Nanobody substitutions against putative histone H1-like HC2 from Oxalobacteraceae

Target sequence: MPSGKPTSGIKSLPDSKAKVKKAKLVRDSFTMPADEYQVLGDVKKLFLKAGLEVKKSELLRVGVALIRDLDLANLKLAVASLPPVKAGRPKKEK

Starting nanobody, numbered sequentially along the chain: EVQLLESGGGLVQPGGSLRLSCAASGRITDGGSMAWFRQAPGKERELVSEIIRGFPIEYADSVKGRFTISRDNSKNTLYLQMNSLKPEDTAVYYCNARDLVGFRFYEYWGQGTLVTVSS

Co-folded model of the target and the binder:
Amino acid sequence: MPSGKPTSGIKSLPDSKAKVKKAKLVRDSFTMPADEYQVLGDVKKLFLKAGLEVKKSELLRVGVALIRDLDLANLKLAVASLPPVKAGRPKKEK
Amino acid sequence: EVQLLESGGGLVQPGGSLRLSCAASGRITDGGSMAWFRQAPGKERELVSEIIRGFPIEYADSVKGRFTISRDNSKNTLYLQMNSLKPEDTAVYYCNARDLVGFRFYEYWGQGTLVTVSS
């Protein structure tokens, strides 16, 4: 029986102080709708208003960390909630 | 606030067919999931079938090939076509919906509709 509440269990992360090893970086490229990409710029602007700077790559890494903590059911729902990519007919929201 | 209302349950002989409907009052986004669950007497509620956009439709092993789920977003309605019914399909069938709106996860349940399969 589903409980009717979202799953919110965030696991303890490993001790980050154990990073003496050189991290292997992976480079890739992705496309996304321009209005979603603009969110990165908007968030950077919000940080700047507070006198802080963040990189777009750091914001993406935050996004990855957040999805790591979701269970499969909520991950599927999150993916399904994305607007379709504009290559076909537009979807009408109710 | 979303309310789910199931209909189409009833008494049917083994081998028969029924079509369940679930009408949603209020908005479930196109990306929201809709599903049928069932609960037989003395048993735990189990997933029967689920539709979620962008993923394969899921069916419980016990109903594969006999049941077909479908969703009509224009009517805001979920259906379950049940063919080749067996006595073990006897249960209360519940409509379920889950949605993600504004970073919040929501879950809704209907009141259920009884399906009885007996000779």

Every structure and binding outcome described here was computed rather than measured.

Mutant 1. G32A in CDR1 left predicted affinity essentially unchanged. The binder's Gly32 only grazed target Leu77, and the added methyl group of alanine did no more. The starting design was retained.

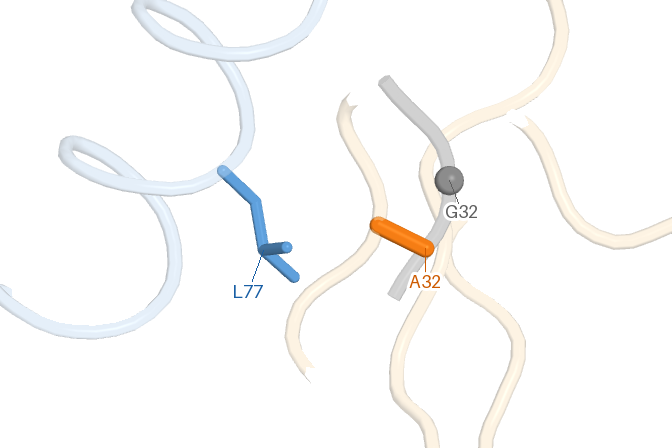
G32A near target Leu77, with the old side chain in gray, the new one in orange and target residues in blue. Dashes in these pictures mark polar contacts in a single prediction; some don't hold up in repeat predictions, and the text doesn't count them.

Mutant 2. Predicted affinity decreased with S33T in CDR1 and F55L in CDR2. The binder's Ser33 had brushed target Leu77, while Phe55 had rested against target Lys76 and Val79. The mutant could not be placed reliably, and the effects of the two substitutions could not be separated.

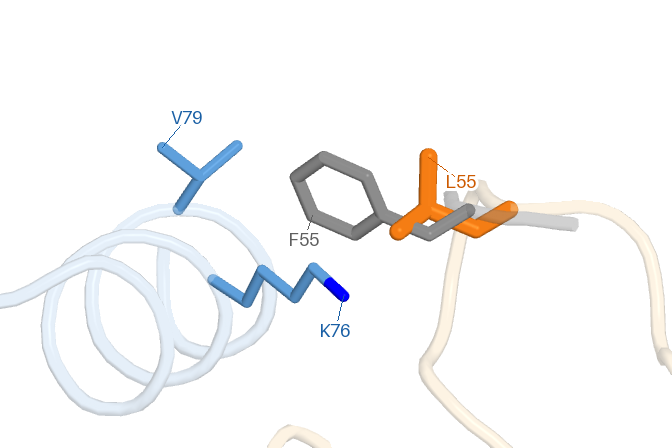
F55L with target Lys76 and Val79.

Mutant 3. R27D in CDR1 made no appreciable difference to predicted affinity. Neither arginine nor aspartate held a lasting contact with the target, which probably explains why reversing the charge mattered so little. It was not kept.

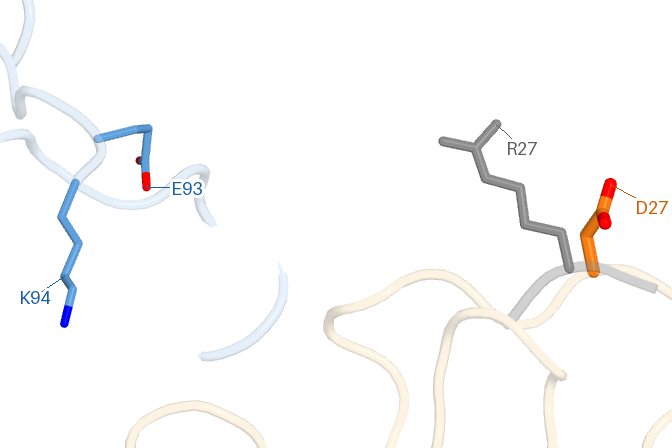
R27D with target Glu93 and Lys94.

Mutant 4. F55L alone decreased predicted affinity and left the binding mode uncertain. Leucine is hydrophobic too, but the broad ring of phenylalanine probably covered target Val79 and the aliphatic stretch of Lys76 better. This substitution could have accounted for the loss in mutant 2.

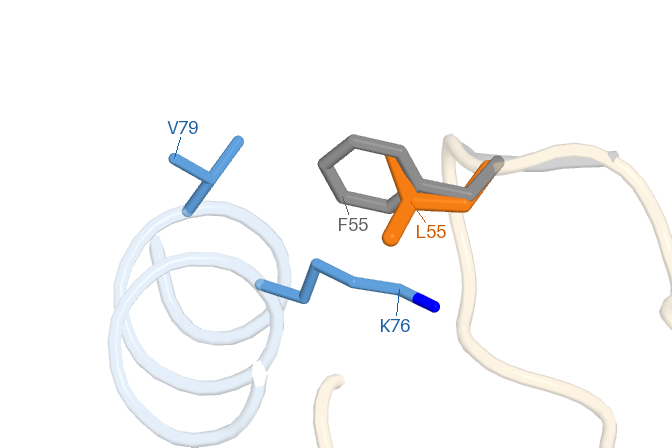
F55L laid onto the earlier design's pose, with target Lys76 and Val79.

Mutant 5. With I52V and R53P in CDR2, predicted affinity decreased. The binder's Ile52 had lain against target Lys76, Leu77 and Ala80, and Arg53 had hydrogen-bonded to the backbone of target Ala80 and Leu82. No dependable pose emerged. Proline cannot donate hydrogen bonds and restricts the backbone, so it was a plausible cause, although it was not tested alone.

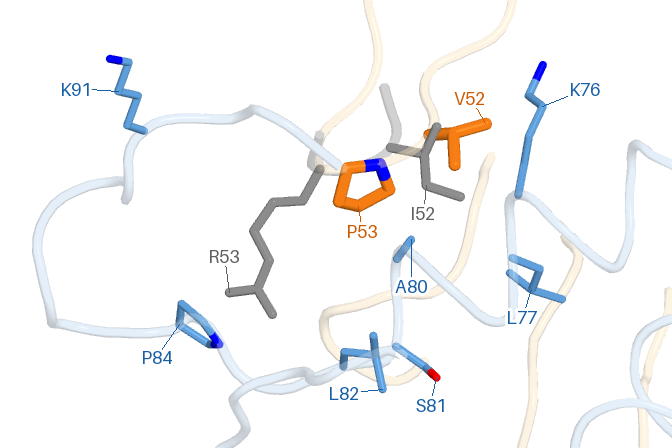
R53P and I52V, with target residues including Lys76, Leu77, Ala80 and Leu82.

Mutant 6. F103G in CDR3 increased predicted affinity, and this mutant became the best design so far. Neither residue made steady contact with the target, so the contacts did not explain the gain. Glycine may have let the loop settle more favorably.

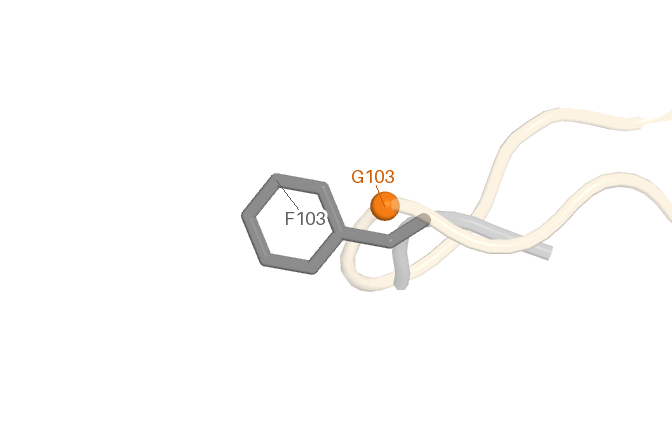
F103G, with no target residue close enough to be drawn.

Mutant 7. Combining S33A in CDR1 with R98Q and L100T in CDR3 decreased predicted affinity sharply. The binder's Ser33 had been marginal, but Arg98 had hydrogen-bonded to target Asn74 and leaned on Leu77, and Leu100 had covered target Leu77, Ala78 and Ser81. The mutant had no reliable pose. Losing both a long charged side chain and a hydrophobic one probably undermined the hold of CDR3 on the helix.

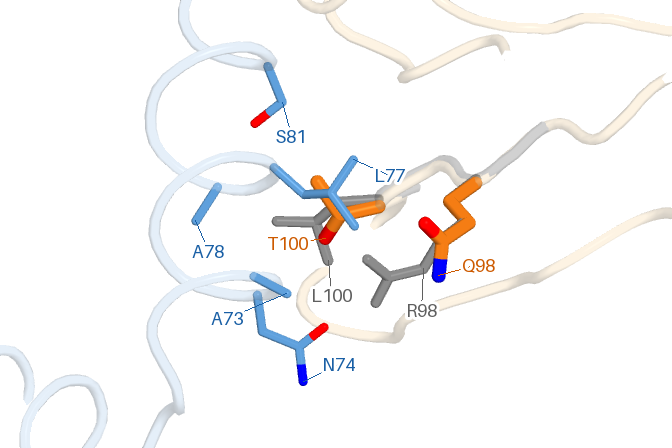
L100T and R98Q, with target Ala73, Asn74, Leu77, Ala78 and Ser81.

Mutant 8. Predicted affinity increased with G31W in CDR1 and I52V in CDR2. Where the binder's Gly31 had only skimmed the helix, Trp31 laid its large ring against target Ala80 and Ser81. Val52 kept the contact with target Lys76 that Ile52 had made. Elsewhere, the binder's Glu50 gained a salt bridge to Lys76, and Arg98 gained one to target Asp71 along with packing against Ala73. Neither substitution was isolated, and both were carried forward.

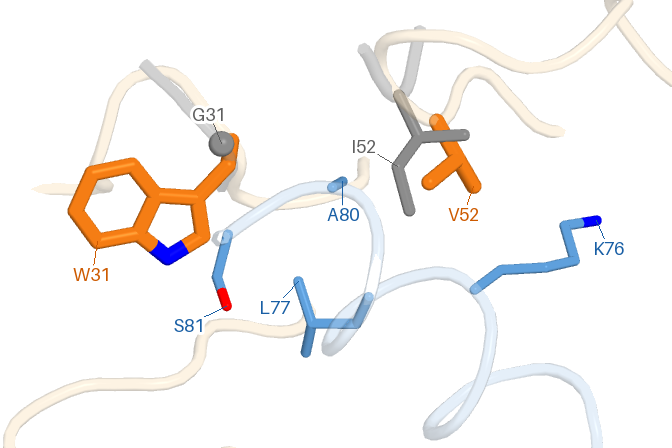
G31W and I52V, with target Lys76, Leu77, Ala80 and Ser81.

Mutant 9. F55W in CDR2, with R98Y and D99L in CDR3, produced a large decrease in predicted affinity. The binder's Phe55 had covered target Lys76 and Val79, Arg98 had engaged target Asp71, Ala73 and Asn74, and Asp99 had only brushed Leu77. No trustworthy pose was found. Tyrosine could not have kept the salt bridge to Asp71, though the bulkier tryptophan or the leucine may also have contributed.

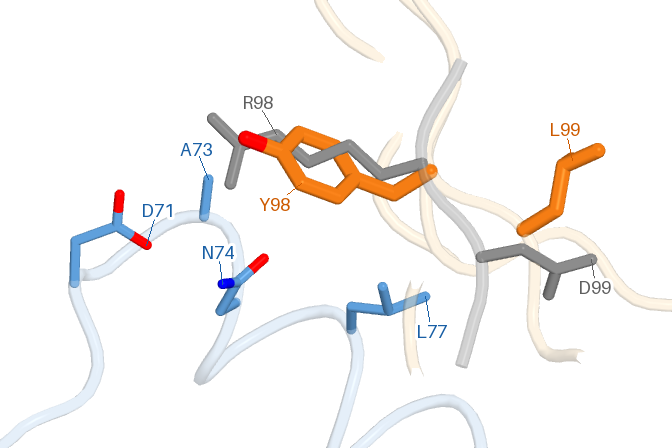
R98Y and D99L laid onto the earlier design's pose, with target Asp71, Ala73, Asn74 and Leu77.

Mutant 10. V52S in CDR2, with R98K and D99G in CDR3, decreased predicted affinity. The binder shifted on the target. Ser52 left target Lys76 and only grazed Ala80, while Gly99 remained marginal. Lys98 lay against target Leu77 without arginine's contacts to Asp71, Ala73 and Asn74, suggesting that positive charge alone was not enough in this combination. The binder's Glu50 lost its salt bridge, Trp31 left Ala80 and Leu100 left Leu77. New packing of Arg53 against Ala80 and a backbone hydrogen bond from Leu100 to target Ser81 apparently did not compensate.

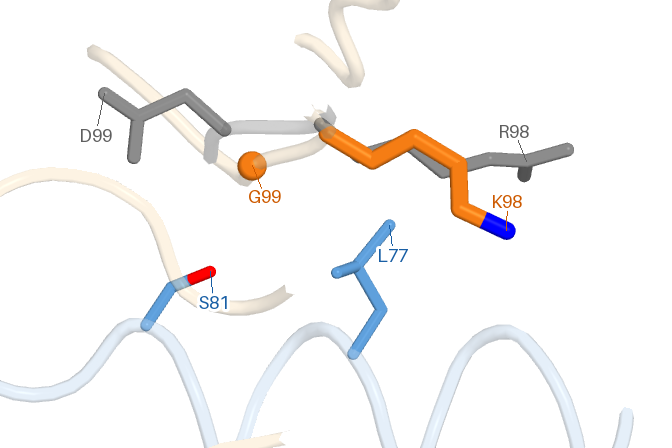
R98K and D99G near target Leu77 and Ser81, with the old binder laid onto the new pose.

Mutant 11. G32A, now made in the mutant 8 background, decreased predicted affinity. The binder's residue 32 still only grazed target Leu77, but the Glu50–Lys76 and Arg98–Asp71 salt bridges disappeared, as did the packing of Arg98 against Ala73. The effect therefore seemed indirect and dependent on the surrounding residues.

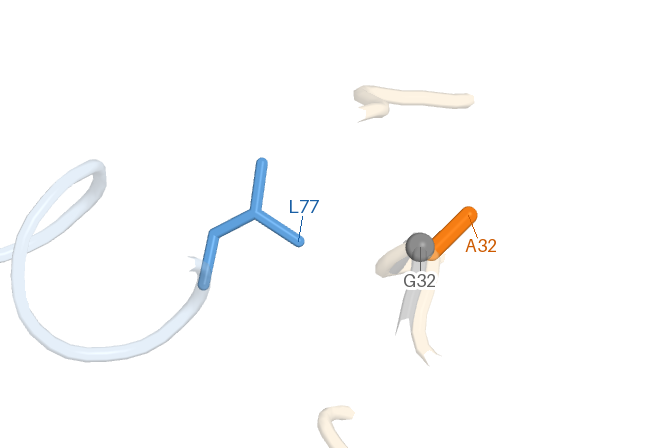
G32A near target Leu77, with the old binder laid onto the new pose.

Mutant 12. Predicted affinity held about level with V101I in CDR3. Neither side chain touched the target consistently, so the extra carbon presumably had nothing to pack against. Mutant 8 remained the best design so far.

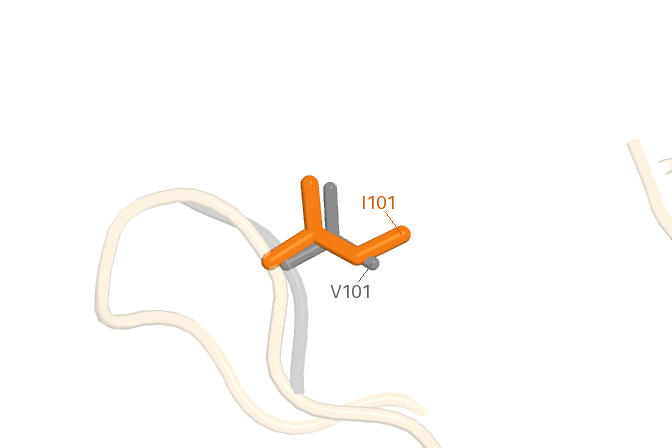
V101I, with no target residue near enough to be shown.

Mutant 13. G32A and S33L in CDR1, together with V101I in CDR3, increased predicted affinity. Where the binder's Ser33 had only brushed target Leu77, the longer, nonpolar Leu33 packed against target Ala73. Ala32 stayed marginal and Ile101 made no steady contact. Since those two substitutions had not helped individually in this background, Leu33 was the likeliest source of the gain, possibly in concert with them. All three were carried forward.

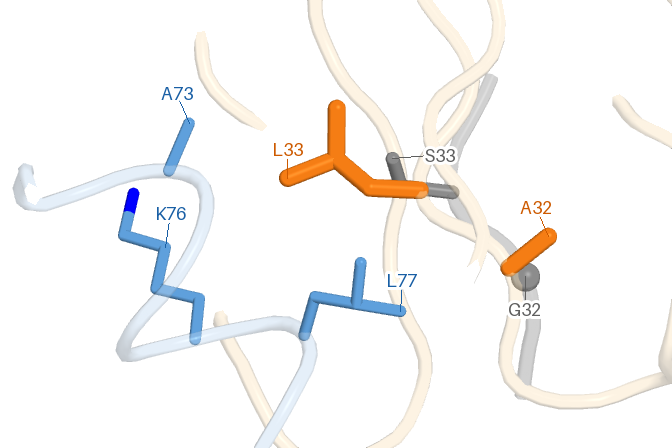
S33L and G32A, with target Ala73, Lys76 and Leu77.

Mutant 14. Predicted affinity decreased steeply with L33I in CDR1, E58G in CDR2 and R98Y in CDR3. The binder's Ile33 kept target Ala73 and added Leu77. Tyr98 still hydrogen-bonded to target Asn74 and lay against Asn74 and Leu77, but gave up Asp71 and Ala73. Gly58 lost the salt bridge that Glu58 had made to target Lys76. The binder's Val52 also left Lys76, and Phe105 left target Leu70. Extra packing around Leu77 apparently could not make up for these losses, which included two charge pairs.

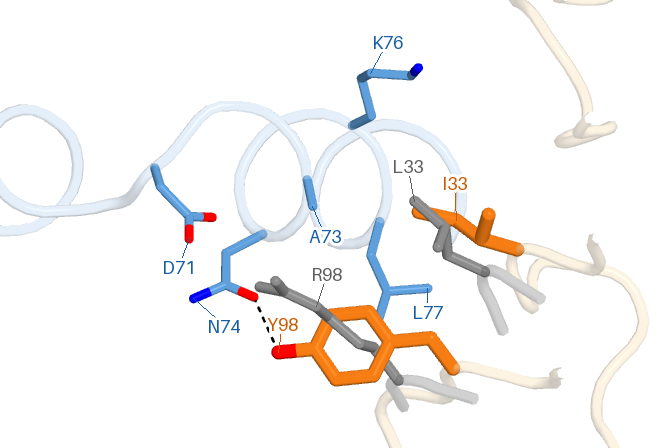
R98Y and L33I, with target Asp71, Ala73, Asn74, Lys76 and Leu77.

Mutant 15. V52L in CDR2, with F105H and E107D in CDR3, greatly decreased predicted affinity. The binder's Val52 had touched target Lys76, Phe105 had spanned target Leu70, Asn74 and Leu77, and Glu107 had made no steady contact. The mutant's pose was unresolved. The smaller, more polar histidine probably suited the two target leucines poorly, though leucine's different shape at position 52 may also have mattered.

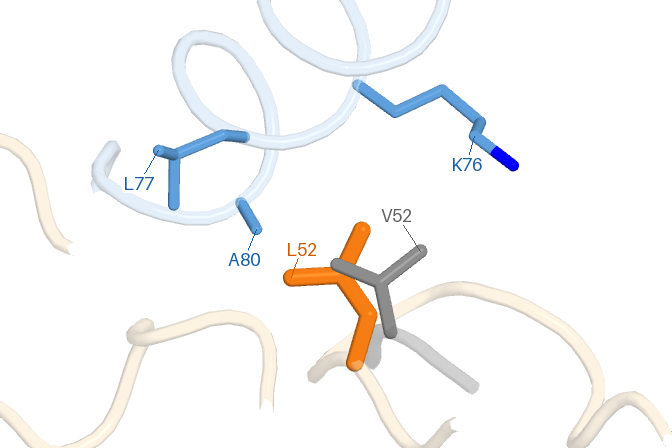
V52L with target Lys76, Leu77 and Ala80.

Mutant 16. A large decrease in predicted affinity followed L100P and F105Q in CDR3. The binder's Leu100 had covered target Leu77 and Ala78, with Phe105 meeting Leu77 as well. No convincing pose remained. Both substitutions removed hydrophobic surface that had faced this leucine, and proline may also have distorted the loop.

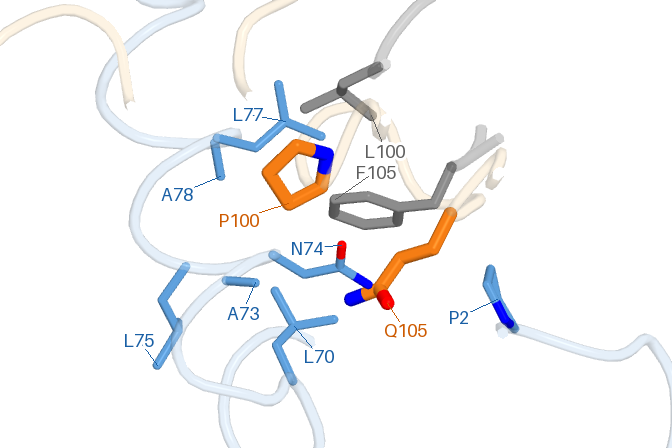
L100P and F105Q laid onto the earlier design's pose, with target residues including Leu70, Asn74, Leu77 and Ala78.

Mutant 17. R98Y, L100S and F105L, all in CDR3, decreased predicted affinity substantially. They removed the charge that had paired with target Asp71, the nonpolar side chain over Leu77 and Ala78, and the ring spanning Leu70, Asn74 and Leu77. The mutant could not be positioned with confidence, and the loss could not be assigned to any one substitution.

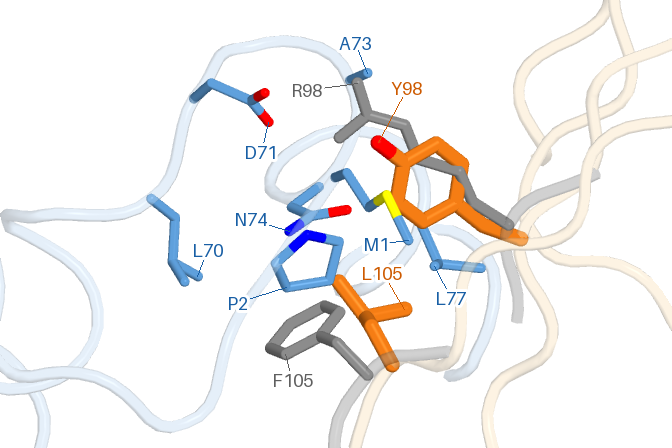
F105L and R98Y laid onto the earlier design's pose, with target residues including Leu70, Asp71, Asn74 and Leu77.

Mutant 13 was the best design overall, carrying G31W, G32A, S33L, I52V, V101I and F103G. Its predicted affinity was far higher than that of the starting nanobody, although confidence in the modelled interface was only moderate.

Final sequence: EVQLLESGGGLVQPGGSLRLSCAASGRITDWALMAWFRQAPGKERELVSEIVRGFPIEYADSVKGRFTISRDNSKNTLYLQMNSLKPEDTAVYYCNARDLIGGRFYEYWGQGTLVTVSS

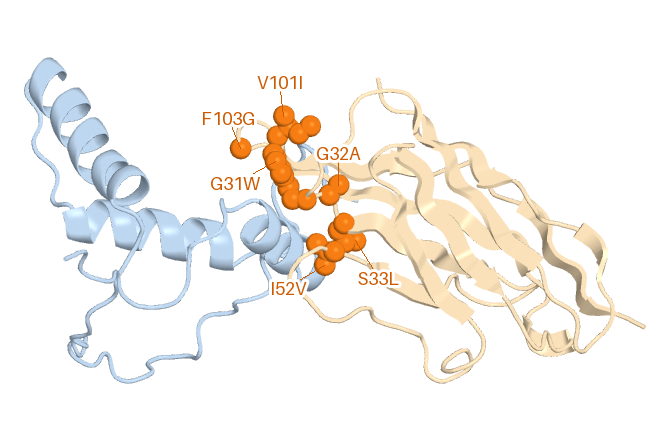
The final complex, with the target in pale blue, the binder in pale orange and side chains that differ from the start as orange spheres.

The predictions favored a binder that covered the target's helical stretch from Ala73 to Ser81, and the adjoining loop residues Leu70 and Asp71, with nonpolar side chains. In CDR3, Leu100 and Phe105 shared target Leu77 and reached Ala78 and Leu70, respectively. In CDR1, Trp31 covered target Ala80 and Ser81, and Leu33 met Ala73. In CDR2, Val52 and the ring of Phe55 lay against target Lys76, with Phe55 extending to Val79.

The favored polar contacts were Glu50 and Glu58 of the binder paired with target Lys76, Arg98 engaging target Asp71 and Asn74, and Arg53 hydrogen-bonding to the backbone of target Ala80. Away from the contacts, glycine was preferred to phenylalanine at binder position 103, while the substitutions at 27 and 101 mattered little on their own.

The predictions argued against leucine at binder position 55, against replacing Arg98 even with lysine, and against smaller or more polar residues at 100 and 105. They also disfavored mutants with proline at 53 or without the acid at 58. Of these warnings, only the one for position 55 rested on a single substitution; the rest were inferred from combinations.